User: The target is a DUF4142 domain-containing protein from Rhizobium: MVTGVAAQDRPIEKTKLKALMRGDFATATSEVAATRATSRQVKTFSELEIEEQAAVARAFGSKPGAAGLSEKHQAALQKLQAASGAEFDRMYIDGQINGHEELLGIHKSYARSGDDPMARGASMVAVTGIQSHLVMLKSIKSTLS
The starting antibody Fv, numbered sequentially along each chain, is: VH: EVQLVQSGAEVKKPGASVKVSCKASGYNFTIFSMYWVRQAPGQGLEWIGEIFTLNGNANFNEKFKSRATLTVDTSTSTAYLELSSLRSEDTAVYYCARLLIEGYWGQGTLVTVSS VL: DIQMTQSPSSLSASVGDRVTITCKASQNIGTKLAWFQQKPGKAPKGLIRSTKILESGVPSRFSGSGSGTDFTLTISSLQPEDFATYYCQQYYTTSRTFGQGTKVEIK

Folding the sequences together gives this model.
């Protein structure tokens, strides 16, 4: 359950925090996948995701890892860390598809209403990047057993 | 900003154990894995293992699997390497590192094993 | 384990020289190769990840190339601060392995 942080009650600050925390989750899962995934395409996607989320974090005035993981994301990361082989690849890719669908909404909202010009610019690019990643992720998923 | 600060040098006898600490600061400790690497005098770098800092699960170089233990204390953002049944060839500088994105290394801990 | 073999083991060079170091993997690692620099008495420092991506703050005279099994680190014009030992590392598998190192010494 999310415990409220008073400084982050404003809707736009909540949107920024969601983007940063989701980005840190993507980074954490992708760091595991970069070496543990068995598919070369999964390994390649994971490293690209790490680079992209680092750039987004900096554009939002933050750093990779600074926002942290929610309890939900910690639990999901632990499940992923316990998996191996083909199951790992499927779990990672499914998680990335679900996460990208969430991030699409978050970045659309921030691009529309955000109050930080650099972060808004990053969100505008992220919307189309997420759509491209979803095509790639679904293609990779079709290659997994 | 990101810093990895390791415990001080150790001198041990063969058969003993050593525990090296690595305190992280400047980032959320549980986001990134911690790696352990050693370097014997005049030698190259040798990977020991990796620990997932969130749950404490570790992966090891087969060479060390029976003698190495990796742990974390998330409340202090500290990772630990313990190496048992020490031999003279375990004399090395032991490093912790956060790798993959903007690789950060601890300053190293010299462990000397001599009879 | 994937074996990483660097060449040469050492070299002597002058300031301004172009220096090339090679790294061979015993099997295809795609582009999952990093380069590290280590000066005497210091911890290693990341130079390059994913074969050719420079780490933050690394001068543009450093570059990396290759894929599969054959990789190269190039220093286009050697500077005094570049005299060090250089290591490649594969991270294609969880058993990250390093090359044996290449020592670059002043001539």
């Amino acid at each position: 359950m999310v415990t409220g942080v008073a400084a982050q009650d404003r809707p736009i600050e909540k949107t920024k925090l969601k983007a940063l925390m989701r980005g840190d989750f993507a980074t954490a899962t992708s760091e595991v996948a970069a070496t543990r995934a068995t598919s070369r395409q999964v390994k390649t996607f994971s490293e690209l995701e790490i680079e992209e989320q680092a750039a987004v974090a900096r554009a939002f005035g933050s750093k990779p890892g600074a926002a942290g993981l929610s309890e939900k994301h910690q639990a999901a990361l632990q499940k992923l860390q316990a998996a191996s082989g083909a199951e790992f690849d499927r779990m990672y890719i499914d998680g990335q598809i679900n996460g990208h669908e969430e991030l699409l909404g978050i970045h659309k909202s921030y691009a529309r209403s955000g109050d930080d010009p650099m972060a808004r610019g990053a969100s505008m690019v992220a919307v189309t990047g997420i759509q491209s990643h979803l095509v790639m992720l679904k293609s990779i998923k079709s290659t997994l057993s | 900003e990101v810093q990895l600060v390791q415990s001080g040098a150790e001198v041990k006898k063969p058969g003993a154990s050593v525990k090296v600490s690595c305190k992280a600061s400047g980032y959320n400790f549980t986001i990134f894995s911690m790696y352990w690497v050693r370097q014997a005098p005049g030698q190259g770098l040798e990977w020991i293992g990796e620990i997932f800092t969130l749950n404490g699960n570790a992966n090891f170089n087969e060479k060390f699997k029976s003698r190495a233990t990796l742990t974390v204390d998330t409340s202090t953002s500290t990772a630990y390497l313990e190496l048992s049944s020490l031999r003279s060839e375990d004399t090395a500088v032991y490093y912790c590192a956060r790798l993959l994105i903007e690789g950060y290394w601890g300053q190293g801990t010299l462990v000397t094993v001599s009879s | 384990d994937i074996q990483m073999t660097q060449s040469p083991s050492s070299l002597s060079a002058s300031v301004g020289d172009r220096v090339t170091i090679t790294c061979k993997a015993s099997q295809n690692i795609g582009t999952k190769l990093a380069w590290f620099q280590q000066k005497p008495g210091k911890a290693p420092k990341g130079l390059i990840r994913s074969t050719k991506i420079l780490e933050s703050g690394v001068p543009s005279r450093f570059s990396g190339s290759g894929s599969g099994t054959d990789f190269t680190l190039t220093i286009s014009s050697l500077q005094p601060e570049d005299f060090a030992t250089y290591y490649c590392q594969q991270y294609y598998t969880t058993s990250r392995t390093f090359g044996q190192g290449t020592k670059v010494e002043i001539k």

Reply: All structures and binding changes here are computed predictions, not lab measurements.

User: Does H:Phe32→Leu make the binder less sticky?

Reply: Yes, it is predicted to be far less sticky. In CDR-H1, H:Phe32 rests against Thr27, Glu31, Pro64 and Gly65 (unprefixed residues are the target's). Leucine yields no reliable pose, suggesting this surface needs the broad ring.

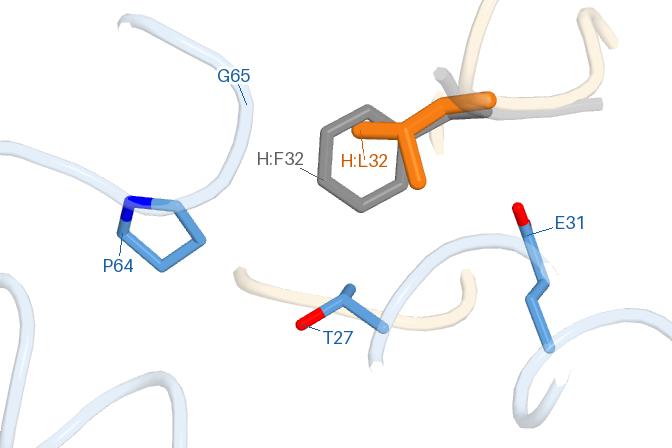
H:Phe32→Leu near Thr27, Glu31 and Pro64, with the old side chain gray, the new orange and target residues blue. Throughout, dashed lines are the polar contacts of just the one model drawn; the discussion ignores those that don't recur across predictions.

User: True or false: H:Ser33→Trp favors binding.

Reply: False; it is predicted to disfavor binding strongly. The H:Ser33 backbone hydrogen-bonds to Glu31. With tryptophan the binder cannot be placed confidently, perhaps for lack of room.

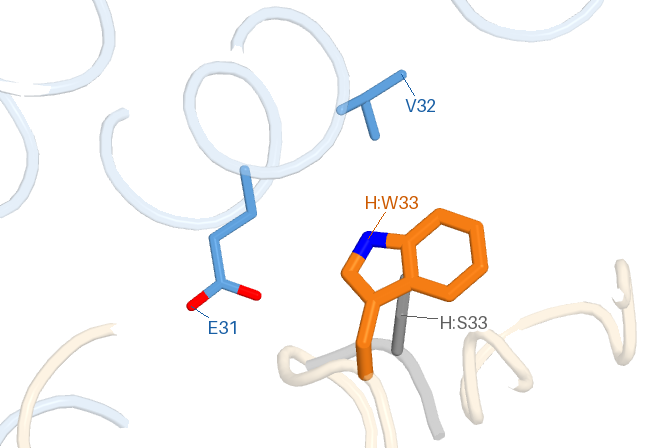
H:Ser33→Trp near Glu31 and Val32.

User: Would L:Asn28→Thr + L:Ile29→Asn + L:Ser50→Tyr outcompete the parent sequence, the best so far?

Reply: No, it is expected to lose. The original CDR-L1 pair grazes Arg40, and L:Ser50 in CDR-L2 grazes Glu47. The candidate's pose is uncertain, leaving the cause unclear.

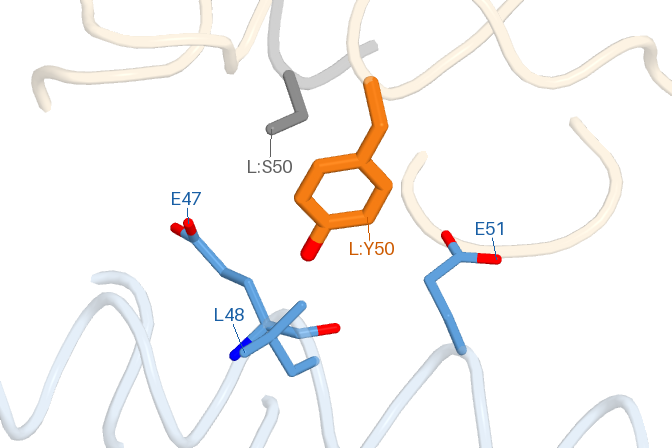
L:Ser50→Tyr near Glu47, Leu48 and Glu51.

User: Does the H:Asn28→Gln candidate bind less or more avidly?

Reply: Far less avidly, by prediction. In CDR-H1, H:Asn28 hydrogen-bonds backbone to backbone with Gly65 and leans on Gly68. Glutamine gives no dependable pose, which these contacts alone don't explain.

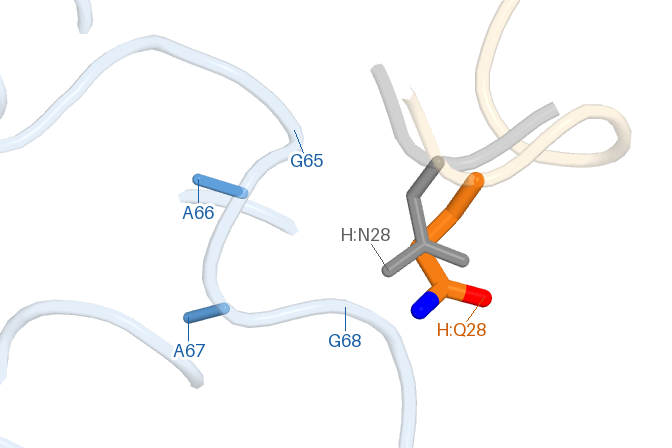
H:Asn28→Gln beside Gly65 to Gly68.

User: After L:Asn28→Asp + L:Lys32→Arg + L:Arg49→Glu, does the binder attach better?

Reply: No, modelled attachment is far weaker. L:Lys32 in CDR-L1 forms a salt bridge with Glu47, while L:Asn28 skims Arg40 and framework L:Arg49 skims Glu51. No clear pose emerges; repulsion between L:Glu49 and Glu51 may contribute.

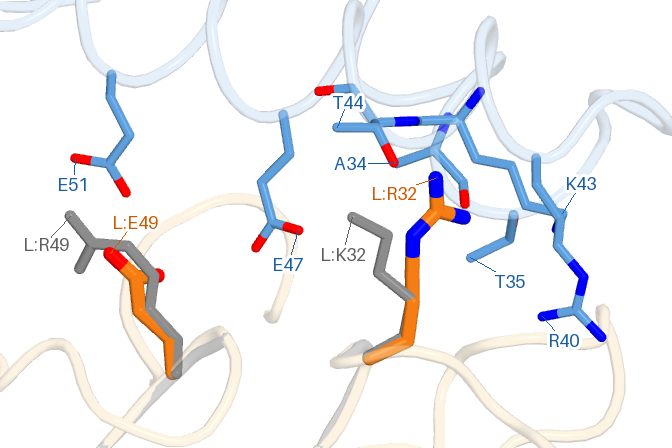
L:Lys32→Arg + L:Arg49→Glu, overlaid on the earlier pose, near Glu47 and Glu51.

User: Evaluate L:Gly30→Asp.

Reply: It is predicted to outperform the parent sequence greatly, and replaces it. This CDR-L1 glycine brushes Arg40; aspartate brushes Arg40 and Thr44. Elsewhere, H:Asn28 gains hydrogen bonds to the Gly65 and Ala66 backbones, while H:Leu100 loses packing. Attraction to Arg40 may help, though such light contact hardly explains so large a gain.

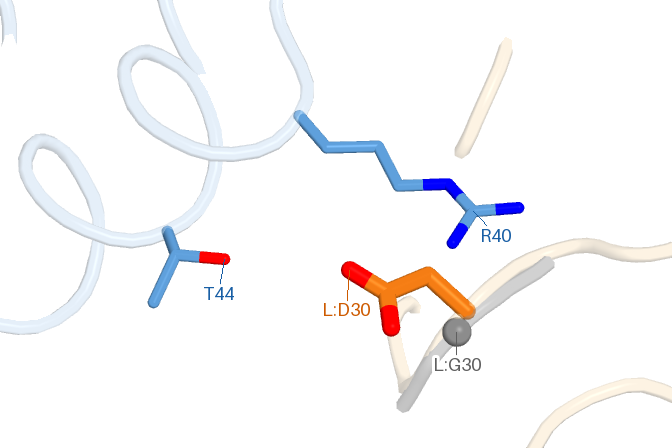
L:Gly30→Asp near Arg40 and Thr44.

User: Does H:Phe52→Leu make the binder less sticky?

Reply: No, predicted stickiness is about equal, so the parent sequence stays. Both side chains meet Val32, Arg36 and Gln81 from CDR-H2, suggesting that aromaticity is dispensable here.

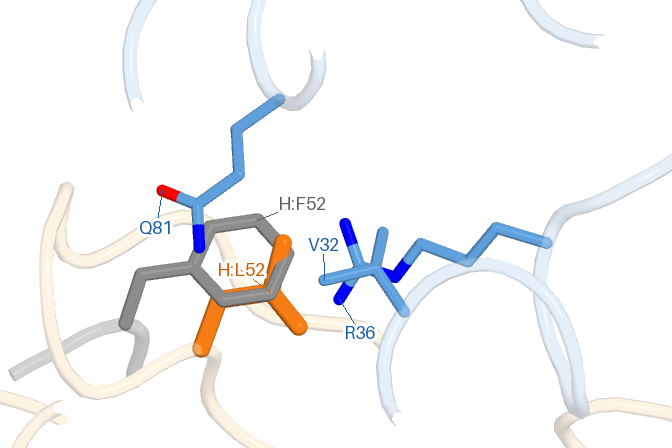
H:Phe52→Leu near Val32, Arg36 and Gln81.

User: True or false: H:Asn28→Thr + L:Thr93→Ile + L:Thr94→Val favors binding.

Reply: False; it is computed to disfavor binding. H:Thr28 keeps the Gly65 bonds but drops the one to Ala66. Both CDR-L3 positions meet Thr35 as before, so the lost bond is a possible cause.

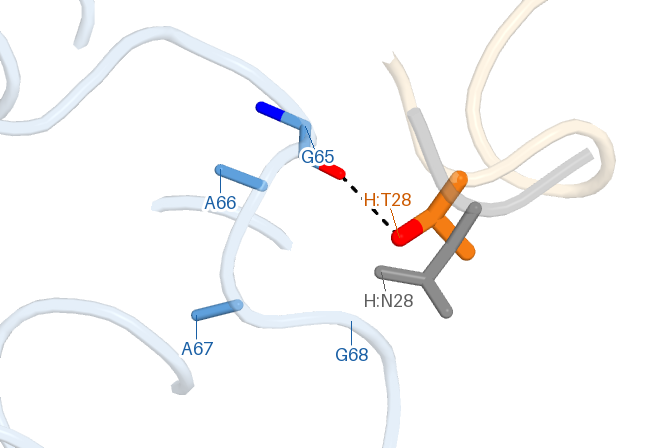
H:Asn28→Thr beside Gly65 to Gly68.

User: Would H:Asn28→Thr alone outcompete the parent sequence?

Reply: No, it is expected to lose. The Ala66 bond disappears again, as does the H:Ser33 backbone bond to Glu31. Threonine may be too short to bridge Gly65 and Ala66.

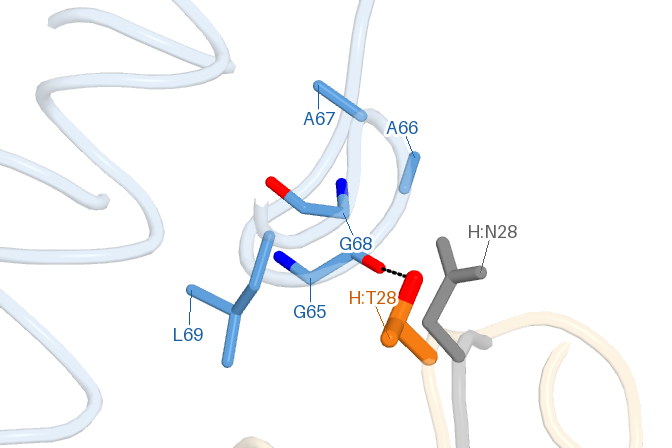
H:Asn28→Thr beside Gly65 to Leu69.

User: Does H:Phe32→Met + H:Leu54→Asn + L:Ser50→Tyr bind less or more avidly?

Reply: Far less avidly, by prediction. It removes the H:Phe32 ring, the CDR-H2 leucine lying against Gln74, Leu77 and Gln78, and a serine now hydrogen-bonded to Glu47. Lost hydrophobic packing is plausible, but there is no trustworthy pose to check.

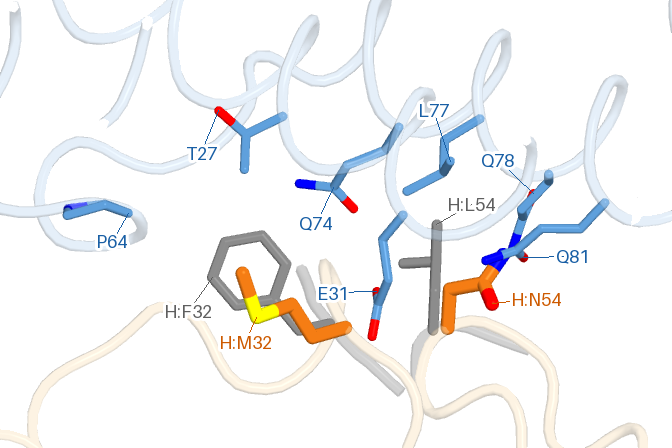
H:Phe32→Met + H:Leu54→Asn, overlaid on the earlier pose, near Pro64 and Leu77.

User: After H:Asn28→Gln + H:Tyr35→Met + L:Ser50→Asn, does the binder attach better?

Reply: No, it attaches less well in the model. H:Gln28 bonds its side chain to the Leu69 backbone instead of Gly65 and Ala66. H:Met35 loses a faint CDR-H1 contact with Glu31, and L:Asn50 touches Glu47 without serine's hydrogen bond. Any of these could matter.

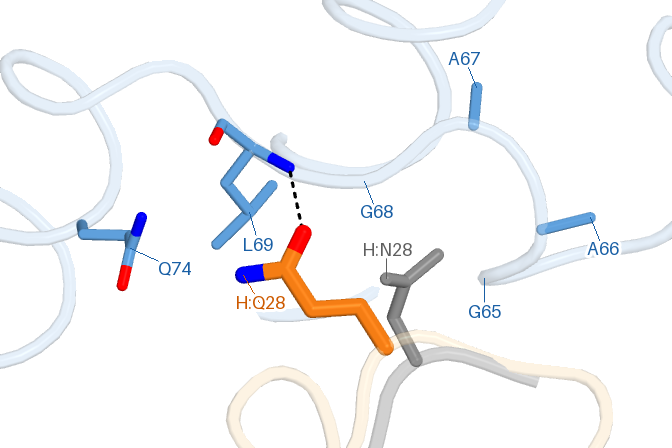
H:Asn28→Gln near Gly65, Ala66 and Leu69.

User: Evaluate H:Leu54→Ile + L:Asn28→Arg + L:Lys32→Arg.

Reply: It is predicted to underperform the parent sequence. H:Ile54 keeps leucine's partners and L:Arg32 keeps the Glu47 salt bridge, but L:Arg28 puts positive charge beside Arg40, making repulsion a likely contributor.

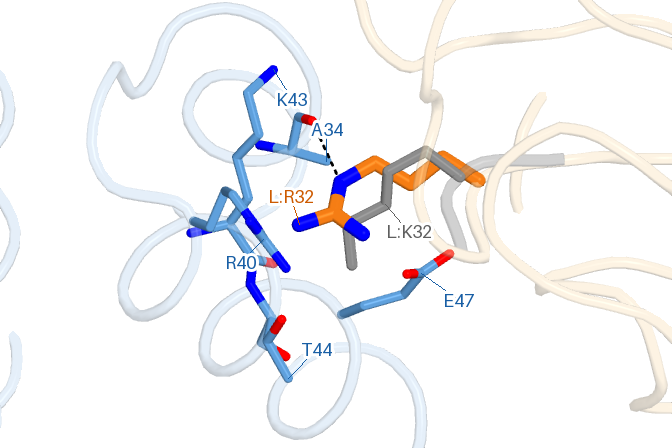
L:Lys32→Arg near Ala34, Lys43 and Glu47.

User: Does L:Lys32→Tyr + L:Tyr91→Arg + L:Tyr92→Gln make the binder less sticky?

Reply: Yes, far less sticky in the prediction. Glu47 loses its salt bridge with L:Lys32 and its hydrogen bond with L:Tyr91 of CDR-L3, and L:Gln92 scarcely reaches Lys43, which tyrosine holds. New bonds from L:Tyr32 to Thr44 apparently cannot compensate.

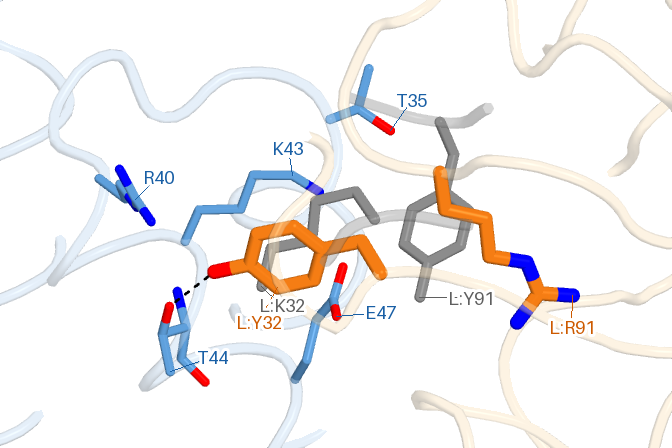
L:Lys32→Tyr + L:Tyr91→Arg near Lys43, Thr44 and Glu47.

User: True or false: H:Ile101→Val favors binding.

Reply: False; computed binding is about unchanged, so isoleucine stays. Either CDR-H3 side chain contacts Thr27, Glu31, Ile50 and Pro64, so the extra carbon seems to add little.

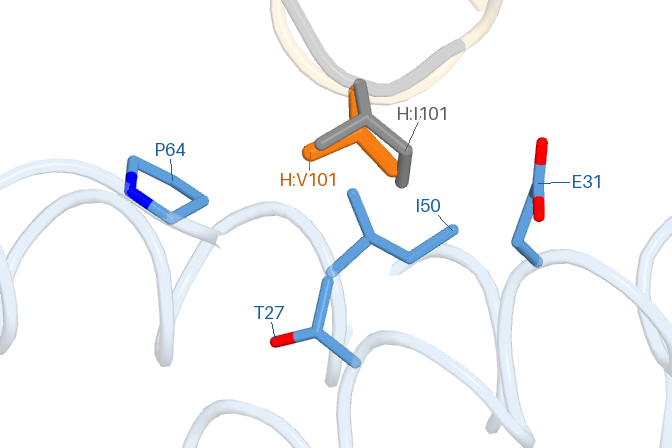
H:Ile101→Val near Thr27, Glu31, Ile50 and Pro64.

User: Would H:Gly26→His + H:Asn28→Gly + H:Phe52→Asn outcompete the parent sequence?

Reply: No, it is expected to lose. H:His26 remains peripheral, and H:Gly28 retains only the backbone bond to Gly65. H:Asn52 trades packing against Val32, Arg36 and Gln81 for a hydrogen bond to Gln81, possibly a poor exchange.

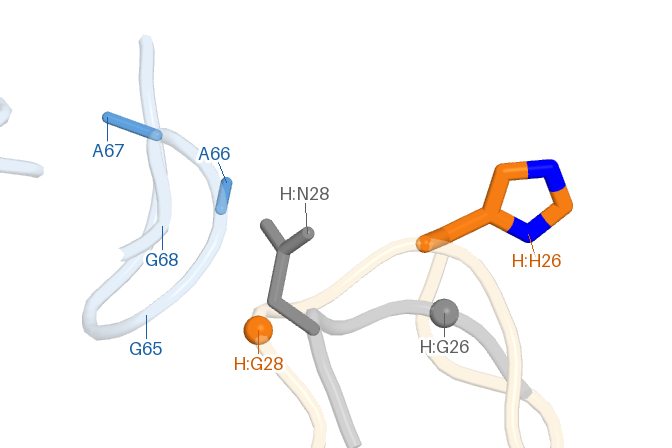
H:Gly26→His + H:Asn28→Gly beside Gly65 to Gly68.

User: Does H:Thr30→Ile + H:Ile31→Val + H:Phe52→Leu bind less or more avidly?

Reply: More avidly, by prediction, and it becomes the parent sequence. In CDR-H1, H:Ile30 reaches Leu69 and Gln74, where threonine has no stable contact. H:Val31 gains Thr27 but gives up Asp24 and Gly68, and H:Leu52 retains Arg36 and Gln81. H:Asn28 loses its side-chain bonds. The new hydrophobic contact may drive the gain, but no candidate isolates it.

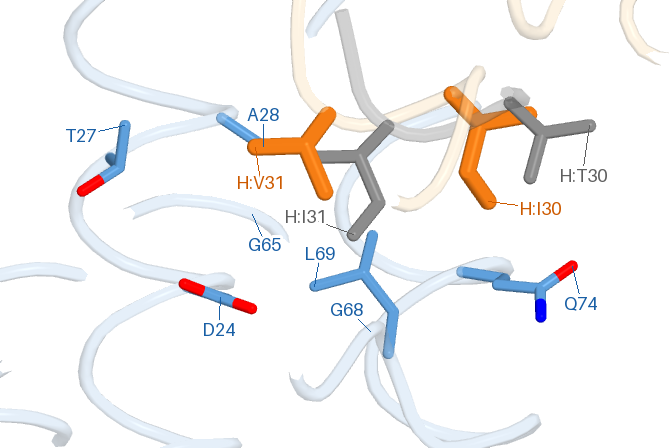
H:Thr30→Ile + H:Ile31→Val near Thr27, Leu69 and Gln74.

User: After H:Asn28→Thr + H:Asn55→Ser + L:Thr94→Val, does the binder attach better?

Reply: Yes, it is modelled to attach better, and all three mutations are kept. H:Thr28 adds a side-chain bond to the Gly65 backbone. In CDR-H2, H:Ser55 preserves the Gln81 contacts while H:Asn57 gains a bond to that residue's backbone. L:Val94 still meets Thr35 and Arg36. H:Thr28 may be acceptable now because there is no Ala66 bond left to lose, though its own contribution is unknown.

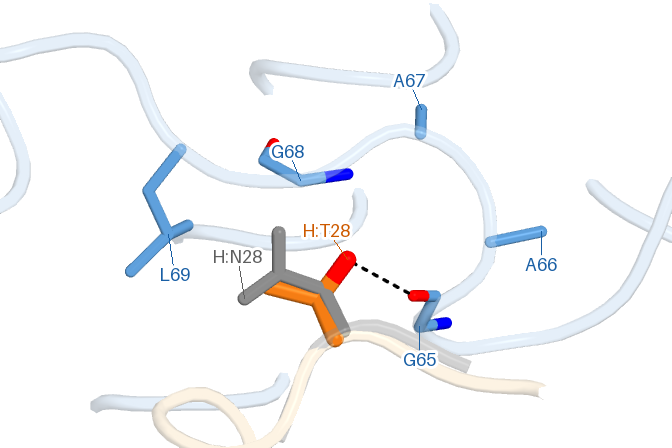
H:Asn28→Thr beside Gly65 to Leu69.

User: Which design is best overall?

Reply: The one carrying H:Asn28→Thr + H:Thr30→Ile + H:Ile31→Val + H:Phe52→Leu + H:Asn55→Ser + L:Gly30→Asp + L:Thr94→Val. It has a confident modelled interface and is predicted to bind far better than the start: VH: EVQLVQSGAEVKKPGASVKVSCKASGYTFIVFSMYWVRQAPGQGLEWIGEILTLSGNANFNEKFKSRATLTVDTSTSTAYLELSSLRSEDTAVYYCARLLIEGYWGQGTLVTVSS VL: DIQMTQSPSSLSASVGDRVTITCKASQNIDTKLAWFQQKPGKAPKGLIRSTKILESGVPSRFSGSGSGTDFTLTISSLQPEDFATYYCQQYYTVSRTFGQGTKVEIK

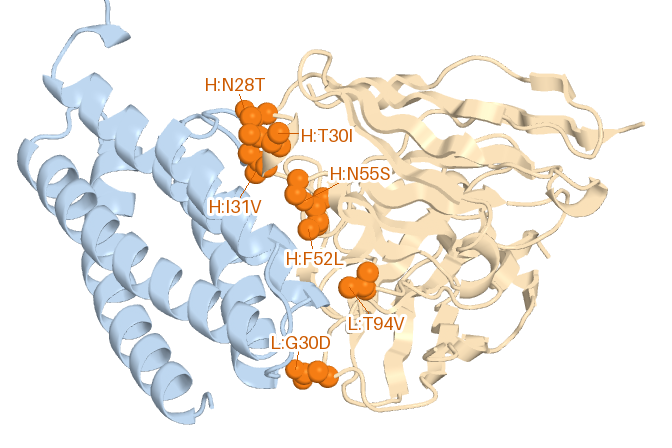
The final complex, with the target pale blue, the binder pale orange and mutated side chains as orange spheres.

User: What does this target want from a binder?

Reply: The predictions favor hydrophobic packing from the heavy chain: aromatic H:Phe32 against Thr27 and Pro64, aliphatic H:Ile30 and H:Val31 against Leu69, and nonpolar side chains at H:52, H:54 and H:101. Compact polar residues suit H:28, H:33 and H:55, hydrogen-bonding to Gly65, Glu31 and Gln81 respectively.

They also favor complementary charges. The final model pairs L:Asp30 with Arg40, L:Lys32 with Glu47, L:Arg49 with Glu51, H:Glu50 with Arg36 and H:Glu102 with Arg58, while L:Tyr91 and L:Tyr92 hold Glu47 and Lys43.

They disfavor losing the H:Phe32 ring, or placing tryptophan at H:33 or glutamine at H:28. Combined mutations also suggest avoiding positive charge beside Arg40, negative charge beside Glu51, and removal of Glu47's partners.